# Tuning a minibinder against an archaeal PIN domain protein

The target, a PIN domain-containing protein from Archaea: MYNLLFDSDALIKLTHSEALIKVCVSFRCIITDDVKREVVDEGKKRFYPDAEIIEKLIEDNLLKIKNPKKKVEIKKNLGSGELSILSLNKEIKNHLIISDDKEFIKELEKEDIDFLIPGDLIILLKKMRKINQKEAKNYIEKMKVFIREEDYKKFKKELEGK

The starting design, an 80-residue minibinder: PSMAEIEREIARLKREIAGLSAELNAVIIAWEQAERIRDAAGSGAIQREIDDLNGRILVIMRKLFTAERKLREARRRRRQ

Backbone model:
Amino acid sequence: MYNLLFDSDALIKLTHSEALIKVCVSFRCIITDDVKREVVDEGKKRFYPDAEIIEKLIEDNLLKIKNPKKKVEIKKNLGSGELSILSLNKEIKNHLIISDDKEFIKELEKEDIDFLIPGDLIILLKKMRKINQKEAKNYIEKMKVFIREEDYKKFKKELEGK
Amino acid sequence: PSMAEIEREIARLKREIAGLSAELNAVIIAWEQAERIRDAAGSGAIQREIDDLNGRILVIMRKLFTAERKLREARRRRRQ
Repeated sequence: MYNLLFDSDALIKLTHSEALIKVCVSFRCIITDDVKREVVDEGKKRFYPDAEIIEKLIEDNLLKIKNPKKKVEIKKNLGSGELSILSLNKEIKNHLIISDDKEFIKELEKEDIDFLIPGDLIILLKKMRKINQKEAKNYIEKMKVFIREEDYKKFKKELEGK
Repeated sequence: PSMAEIEREIARLKREIAGLSAELNAVIIAWEQAERIRDAAGSGAIQREIDDLNGRILVIMRKLFTAERKLREARRRRRQ
């Protein structure tokens, strides 16, 4: 069974677009403790409502915690959450990293590690009929300010091509 | 690489993407049918099939993403 493995950036973008709950009920979703600290603990200190949403998904076991046994060596352009995702990626099979962070994606590409971005999951949910066309367009529109213009145009074109 | 080689790679990637898209649609249809059977019958046996189909969907999505990224790169090379 495949697992989705999220970094902090992907969780925040999916939460802001209001799509994270639909993703977590549709797929097996995993983060590390380091990612949880970044999005829940730090978010609570700043009173961001995203932190409460993500924490509830963890409490409801819709977003599961899994940690690497060994950490990879520190990479100077990556935070502890991203290093933990790389470490876990070396240890588990049948997973897919979800990220939209520019520096992390550069590292994934250098290491030839496959990934998807948050909008790809919206397109997949629509294809799986878990959301309709109107809902998919709404999620992509709410995500627009957080994603690259070329990715936004790609997702709009994909939704229109059915 | 020559312009001719770049155009051949673009054509190959377009065919690969089309094939993966068709496969994805077929597997999603099978997954949707299995979900309806589970909802109607409550059978635990169908759950293993649903889980296997979920895994196949994610593998296909990964392959699509890789091919689409390669296609964008090839198109940039064609620009000169």

The binder meets its site with two helices. Initially, helix 1 lies against the target's K127, M128, R129 and K130, a mostly positive stretch. Helix 2 covers hydrophobic target residues, including L96, F115, L116 and L124, and reaches the acidic E109 and D114.

All structures and binding effects here come from computation, not measurement. Each mutant is built on the running best and compared with it, and mutations always refer to the binder.

## 1. E73K

If we swap in E73K, does the binder hold the target any differently?

Prediction: Yes, it holds on far better.

On helix 2, E73 has no steady partner, whereas K73 forms a salt bridge with target E109. Offering that acid an opposite charge plausibly explains the gain, though the whole binder also shifts: I17 reaches target K127, S21 hydrogen bonds to target R129, and W31 leaves target M128 and K130. This mutant becomes the running best.

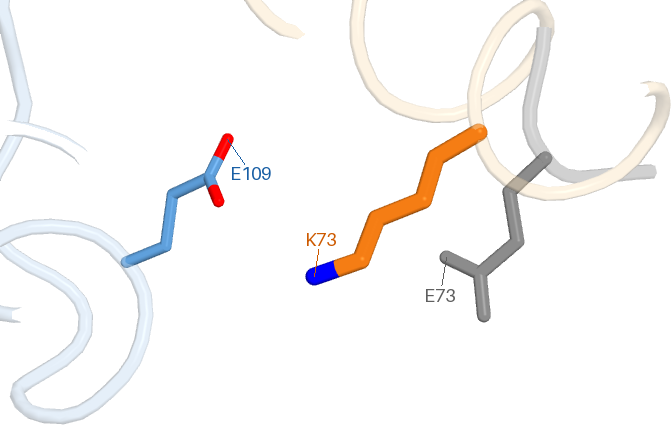
E73K near target E109, with the old side chain gray, the new one orange and target residues blue. Only one of the repeated predictions is pictured each time, with dashes for its possible hydrogen bonds; some don't hold up in repeat predictions, and the text doesn't count them.

## 2. R69I

Does R69I push affinity up or down?

Prediction: Down, a long way.

R69, on helix 2, packs against target F115, hydrogen bonds to its backbone and pairs with target D120. Isoleucine's short, branched side chain can make neither polar interaction, which may be why the mutant has no reliable binding mode. R69 stays.

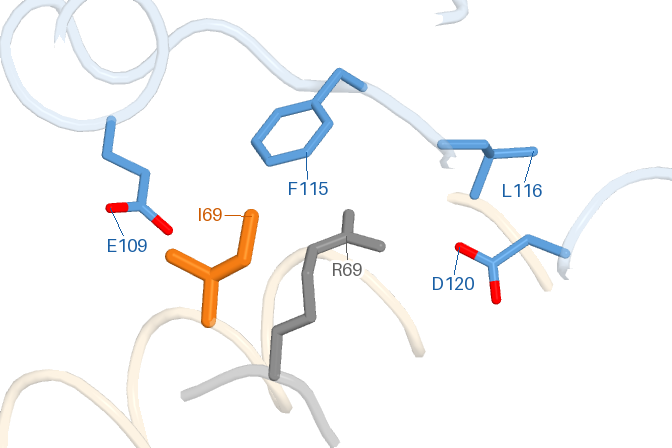
R69I with target E109, F115, L116 and D120.

## 3. N25D/E68Q/R69F/R72Q

Would N25D/E68Q/R69F/R72Q be a gain or a loss for binding?

Prediction: A gain.

On helix 1, D25 turns a hydrogen bond with target R129 into a salt bridge. On helix 2, Q68 replaces a like-charge encounter with target E158 by a hydrogen bond. F69 gives up arginine's polar contacts to lie against target I105, E109 and F115. Q72 loses a salt bridge to target E150, but removes a positive charge beside target K154 and hydrogen bonds to target D151. The credit cannot be divided, and all four carry forward.

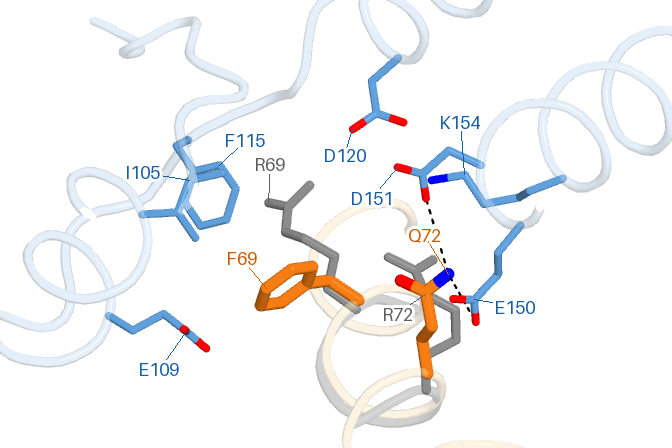
R69F and R72Q with target I105, E109, F115, D120, E150, D151 and K154.

## 4. K14Q

After K14Q, how well does the binder bind?

Prediction: Probably about as well as before.

K14, on helix 1, only grazes target E158, and Q14 finds no lasting contact. There seems to be little at stake here, and the running best keeps K14.

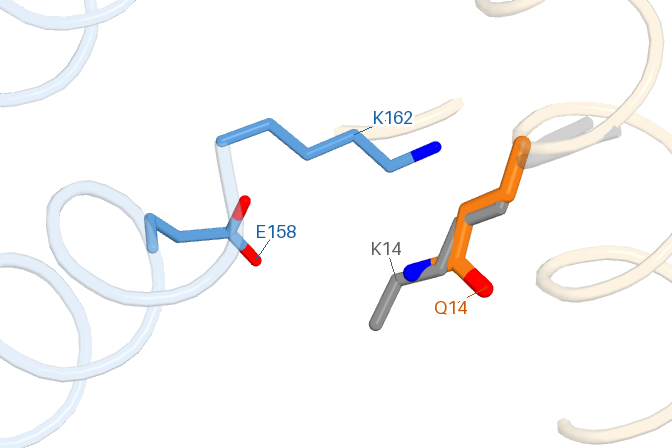
K14Q with target E158 and K162.

## 5. I57Q/Q68N

Would the binder bind better or worse after I57Q/Q68N?

Prediction: Much worse, apparently.

On helix 2, I57 brushes target K127 and M128, while Q68 hydrogen bonds to target E158. The mutant cannot be placed with confidence. A polar residue at 57 may disturb hydrophobic packing, or the shorter asparagine may fall short of its partner. Neither mutation is kept.

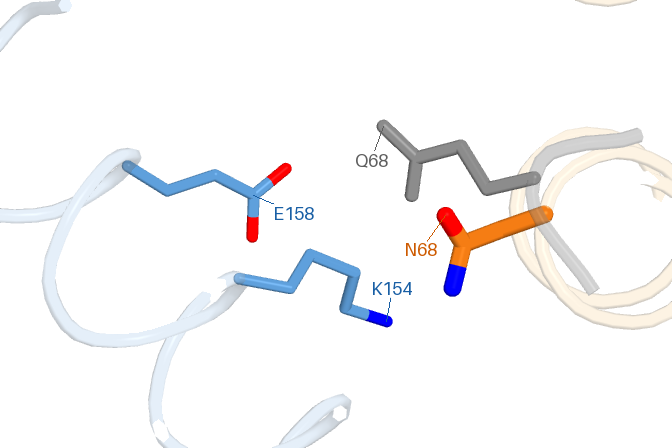
Q68N with target K154 and E158.

## 6. L24E

Does L24E reduce affinity for the target?

Prediction: Yes, affinity seems to decrease.

L24, on helix 1, rests against target M128 and R129. E24 gains a salt bridge to that arginine but loses the methionine, and binder K73 stops packing against target E109. Hydrophobic contact appears to be worth more here than another charge pair, so L24 stays.

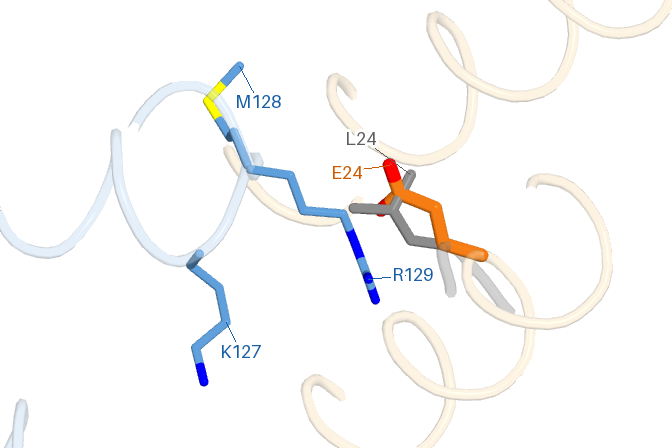
L24E with target K127, M128 and R129.

## 7. R75E

With R75E swapped in, does the binder's hold change?

Prediction: Yes, it loses much of its hold.

Neither side chain at this helix 2 position steadily touches the target, so direct contacts do not explain the result. The binder does shift: S21 and L24 lose their contacts with target R129, and W31 returns to target M128, as in the starting design. R75 is retained.

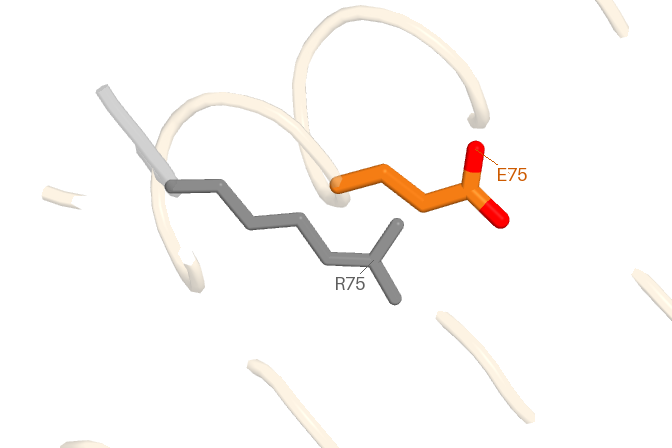
R75E, with the old binder laid onto the new pose and no target residue close enough to draw.

## 8. D25A

Which way does D25A move affinity?

Prediction: Sharply down.

Alanine removes the helix 1 carboxylate that pairs with target R129, and no convincing complex emerges. Because this mutation comes alone, it suggests that the salt bridge is an important anchor. D25 stays.

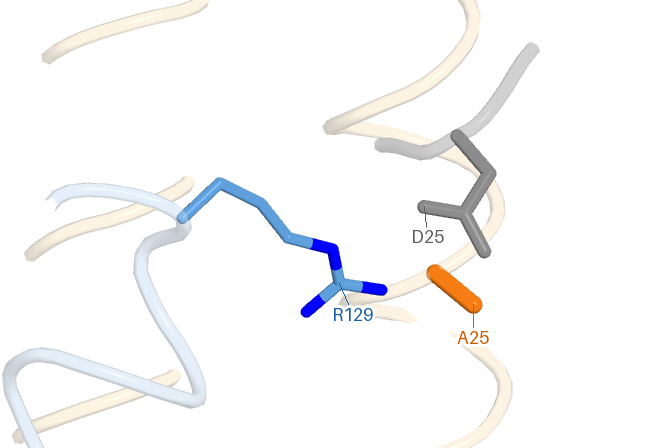
D25A laid onto the earlier design's pose, with target R129.

## 9. I17M/I28M/R62Q/F65Q

Is I17M/I28M/R62Q/F65Q a gain or a loss for binding?

Prediction: A large loss.

The binder shifts. On helix 1, M17 loses isoleucine's contact with target K127, while M28 adds one with target M128. On helix 2, Q62 reduces a salt bridge with target D114 to a hydrogen bond. Q65 abandons phenylalanine's packing against target L116, D120 and I123, and hydrogen bonds to the backbone of target F115 instead. Losing the ring and the charge pair could both be costly, but neither is tested alone. All four are dropped.

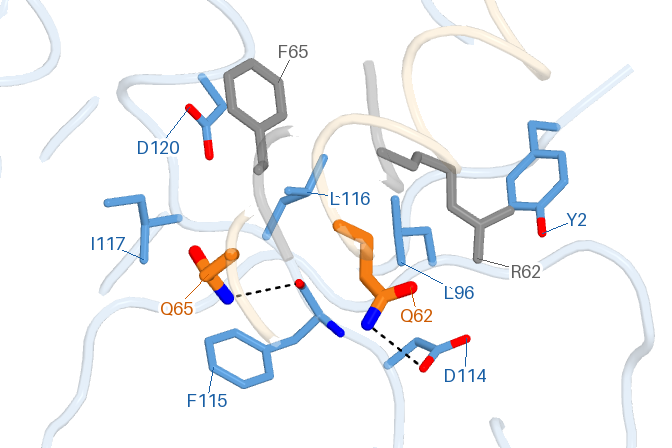
R62Q and F65Q with target residues including Y2, L96, D114, F115, L116 and D120.

## 10. D25Q/I57N/V59Y/Q72H

How well does the binder bind after D25Q/I57N/V59Y/Q72H?

Prediction: Probably far less well than before.

The mutant has no dependable placement. It removes the charge facing target R129, makes position 57 polar, enlarges a side chain that skims target Y2 and replaces the glutamine bonded to target D151. The first two changes echo mutants 8 and 5, making them reasonable suspects. The running best is unchanged.

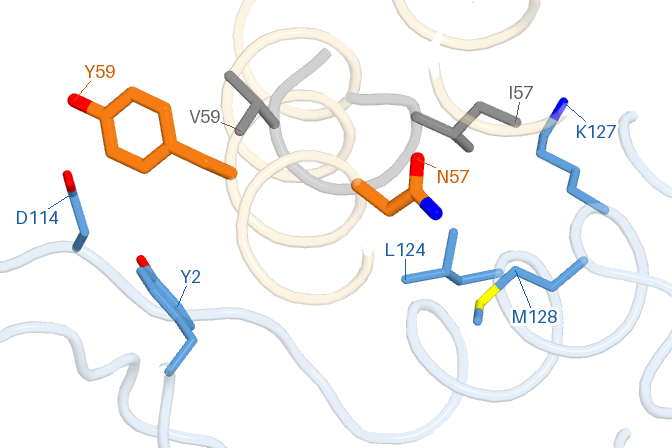
I57N and V59Y with target Y2, D114, L124, K127 and M128.

## 11. S21E/N54R

Is binding better or worse after S21E/N54R?

Prediction: Better.

On helix 1, S21 offers target R129 a backbone hydrogen bond, whereas E21 packs against target K127 and R129 and forms salt bridges with both. On helix 2, R54 preserves asparagine's hydrogen bond to the backbone of target M128 and adds packing against target K130, despite their like charges. An acid between two basic residues is an appealing explanation, though the mutations are not separated. Both join the running best.

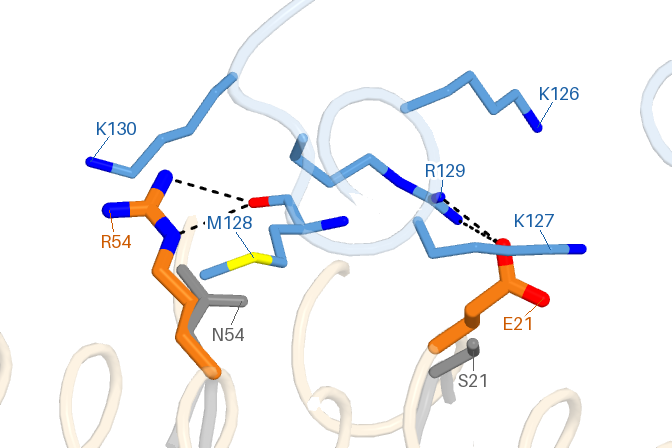
S21E and N54R with target K126, K127, M128, R129 and K130.

## 12. I17V

Does I17V lower the binder's affinity?

Prediction: No, affinity seems steady.

Valine is one carbon smaller than isoleucine but still reaches target K127 from helix 1, which is apparently enough. With no clear gain, I17 stays.

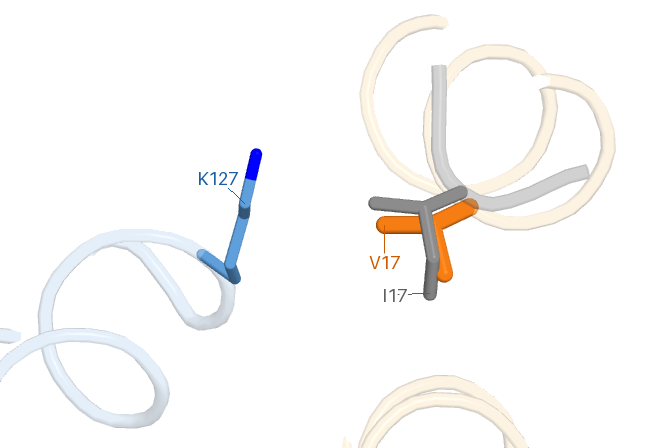
I17V with target K127.

## 13. G55Y

If we swap in G55Y, does the binder hold on any differently?

Prediction: Not really; much the same as before.

G55, on helix 2, has no stable target contact. Tyrosine just skims target M1 and Y2, while binder R62 adds packing against target D114. There seems to be room for a ring but little reward for it, and it is not adopted.

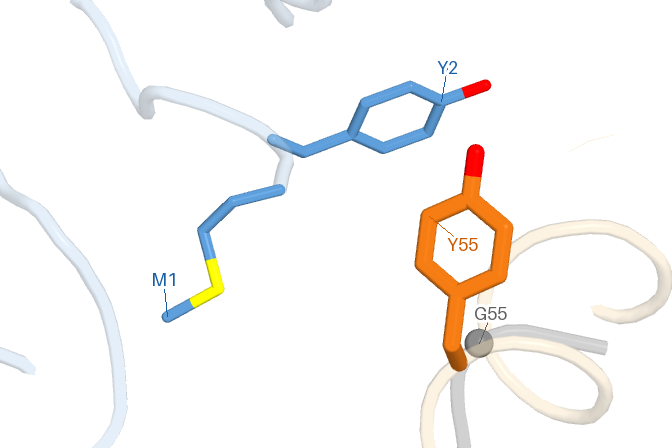
G55Y with target M1 and Y2.

## 14. E21P/D25N/F69L/K73L

Does E21P/D25N/F69L/K73L send affinity up or down?

Prediction: Far down.

These mutations remove the charges that pair with target K127, R129 and E109, along with the ring lying against target I105 and F115. Proline may also distort helix 1. Any of these could explain why no trustworthy bound structure appears, and none is kept.

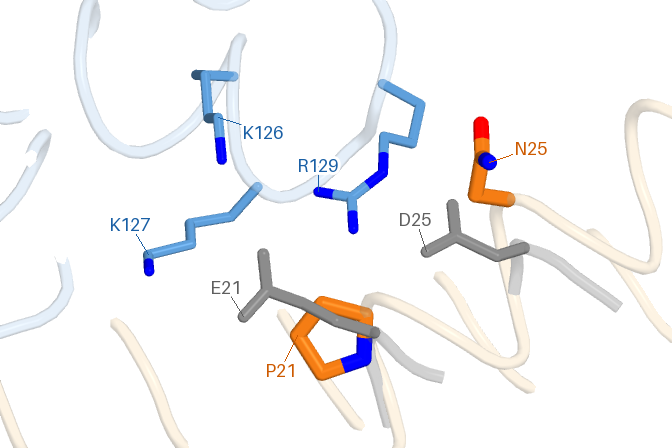
E21P and D25N laid onto the earlier design's pose, with target K126, K127 and R129.

## 15. Q33E/G55Y

Would Q33E/G55Y count as a gain or a loss for binding?

Prediction: Neither one.

Position 33, on helix 1, makes no steady target contact before or after. Y55 now packs against target Y2, and binder R62 again adds packing against target D114. As in mutant 13, extra contact brings no evident benefit, so the running best stands.

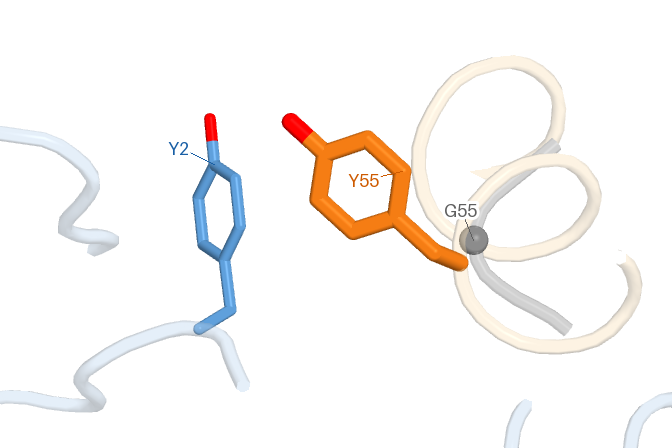
G55Y with target Y2.

## 16. R54P/L58S/F65L/Q68A

After R54P/L58S/F65L/Q68A, how well does the binder bind?

Prediction: Probably much less well.

All four sit on helix 2. In the running best, L58 covers target Y2 and L124, F65 covers target L116, D120, I123 and L124, and Q68 hydrogen bonds to target E158. Smaller side chains probably hollow out this face, while proline removes R54's bond to target M128 and may kink the helix. The mutant finds no clear binding position and is set aside.

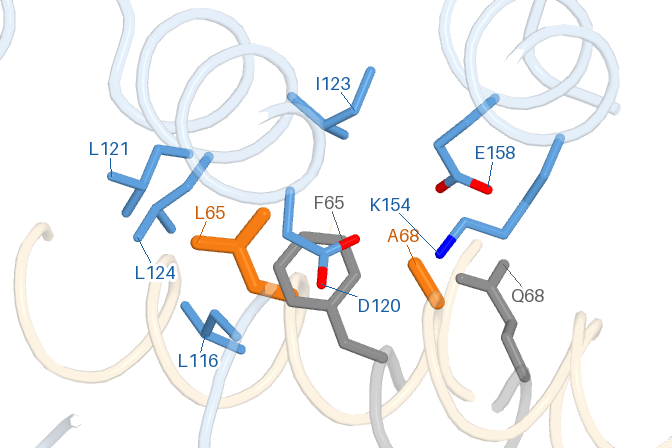
F65L and Q68A laid onto the earlier design's pose, with target residues including L116, I123, L124, K154 and E158.

## 17. I17V/I29A

Would the binder bind better or worse after I17V/I29A?

Prediction: Neither, it should be similar.

V17 again maintains the contact with target K127. Position 29, also on helix 1, has no regular target partner as either isoleucine or alanine. Both trims appear tolerated, but neither carries forward.

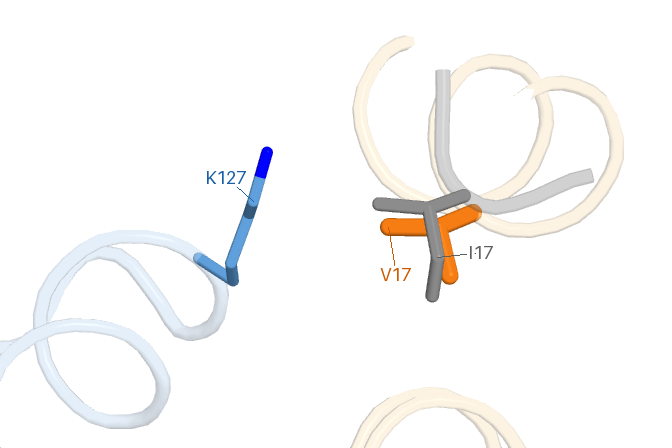
I17V beside target K127.

## 18. I60T/Q68E/F69R/Q72R

Does I60T/Q68E/F69R/Q72R reduce affinity?

Prediction: No, it seems to hold steady.

Position 60 stays clear of the target, and the other three helix 2 mutations restore starting residues. E68 loses the hydrogen bond to target E158. R69 trades packing against target I105 and E109 for a hydrogen bond to the backbone of target F115. R72 regains its salt bridge with target E150, close to the like-charged K154. Gains and losses may cancel, and the running best is retained.

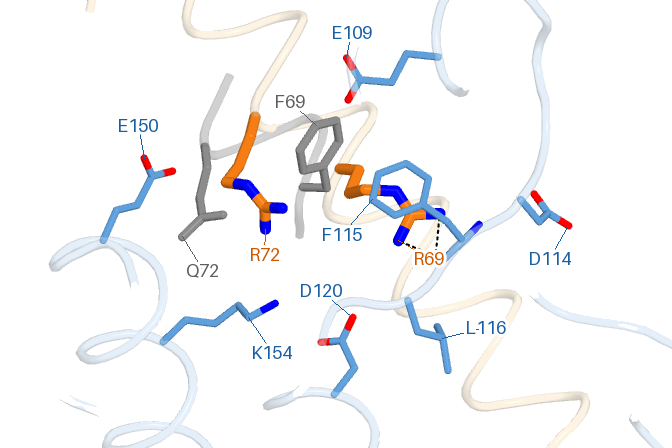
F69R and Q72R with target residues including E109, F115, D120, E150 and K154.

## What this target wants

The best design overall is mutant 11: PSMAEIEREIARLKREIAGLEAELDAVIIAWEQAERIRDAAGSGAIQREIDDLRGRILVIMRKLFTAQFKLQKARRRRRQ

It carries S21E/N25D/N54R/E68Q/R69F/R72Q/E73K, has a confidently modelled interface and is predicted to bind far better than the start.

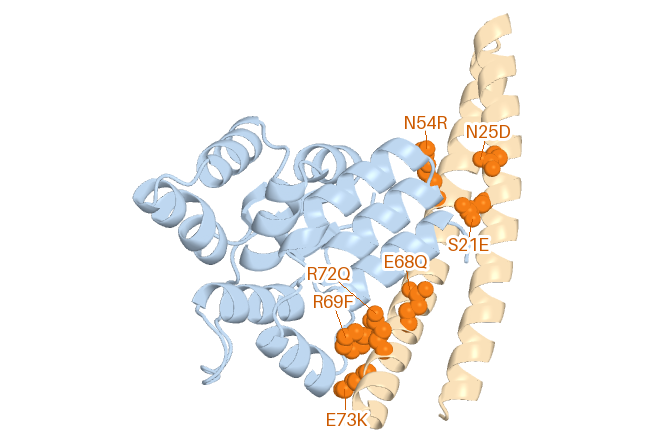
The final complex, with the target pale blue, the binder pale orange and side chains that differ from the start as orange spheres.

The predictions favor complementary charges around a hydrophobic center. On helix 1, that means acids at 21 and 25 facing the target's K127 and R129, with leucine at 24 against target M128. On helix 2, it means lysine at 73 for target E109. Single mutations support L24, D25 and K73, while E21 arrives together with R54.

In between, binder L58, M61 and F65 cover the patch around target L124, and binder R62 pairs with target D114. Keeping these looks sensible, although the evidence comes from contacts and combined mutations. Binder position 69 accommodates phenylalanine or arginine, both able to lie against target F115. Glutamines at 68 and 72 supply hydrogen bonds, but restoring the original residues at 68, 69 and 72 together, alongside I60T, changes little.

The predictions argue against alanine at binder position 25, glutamate at 24 or 75, and isoleucine at 69. Combinations containing a helix proline or a polar residue at 57 also fare poorly. The substitutions tried at binder positions 14, 29, 33 and 55, and valine at 17, are expected to make little difference to binding.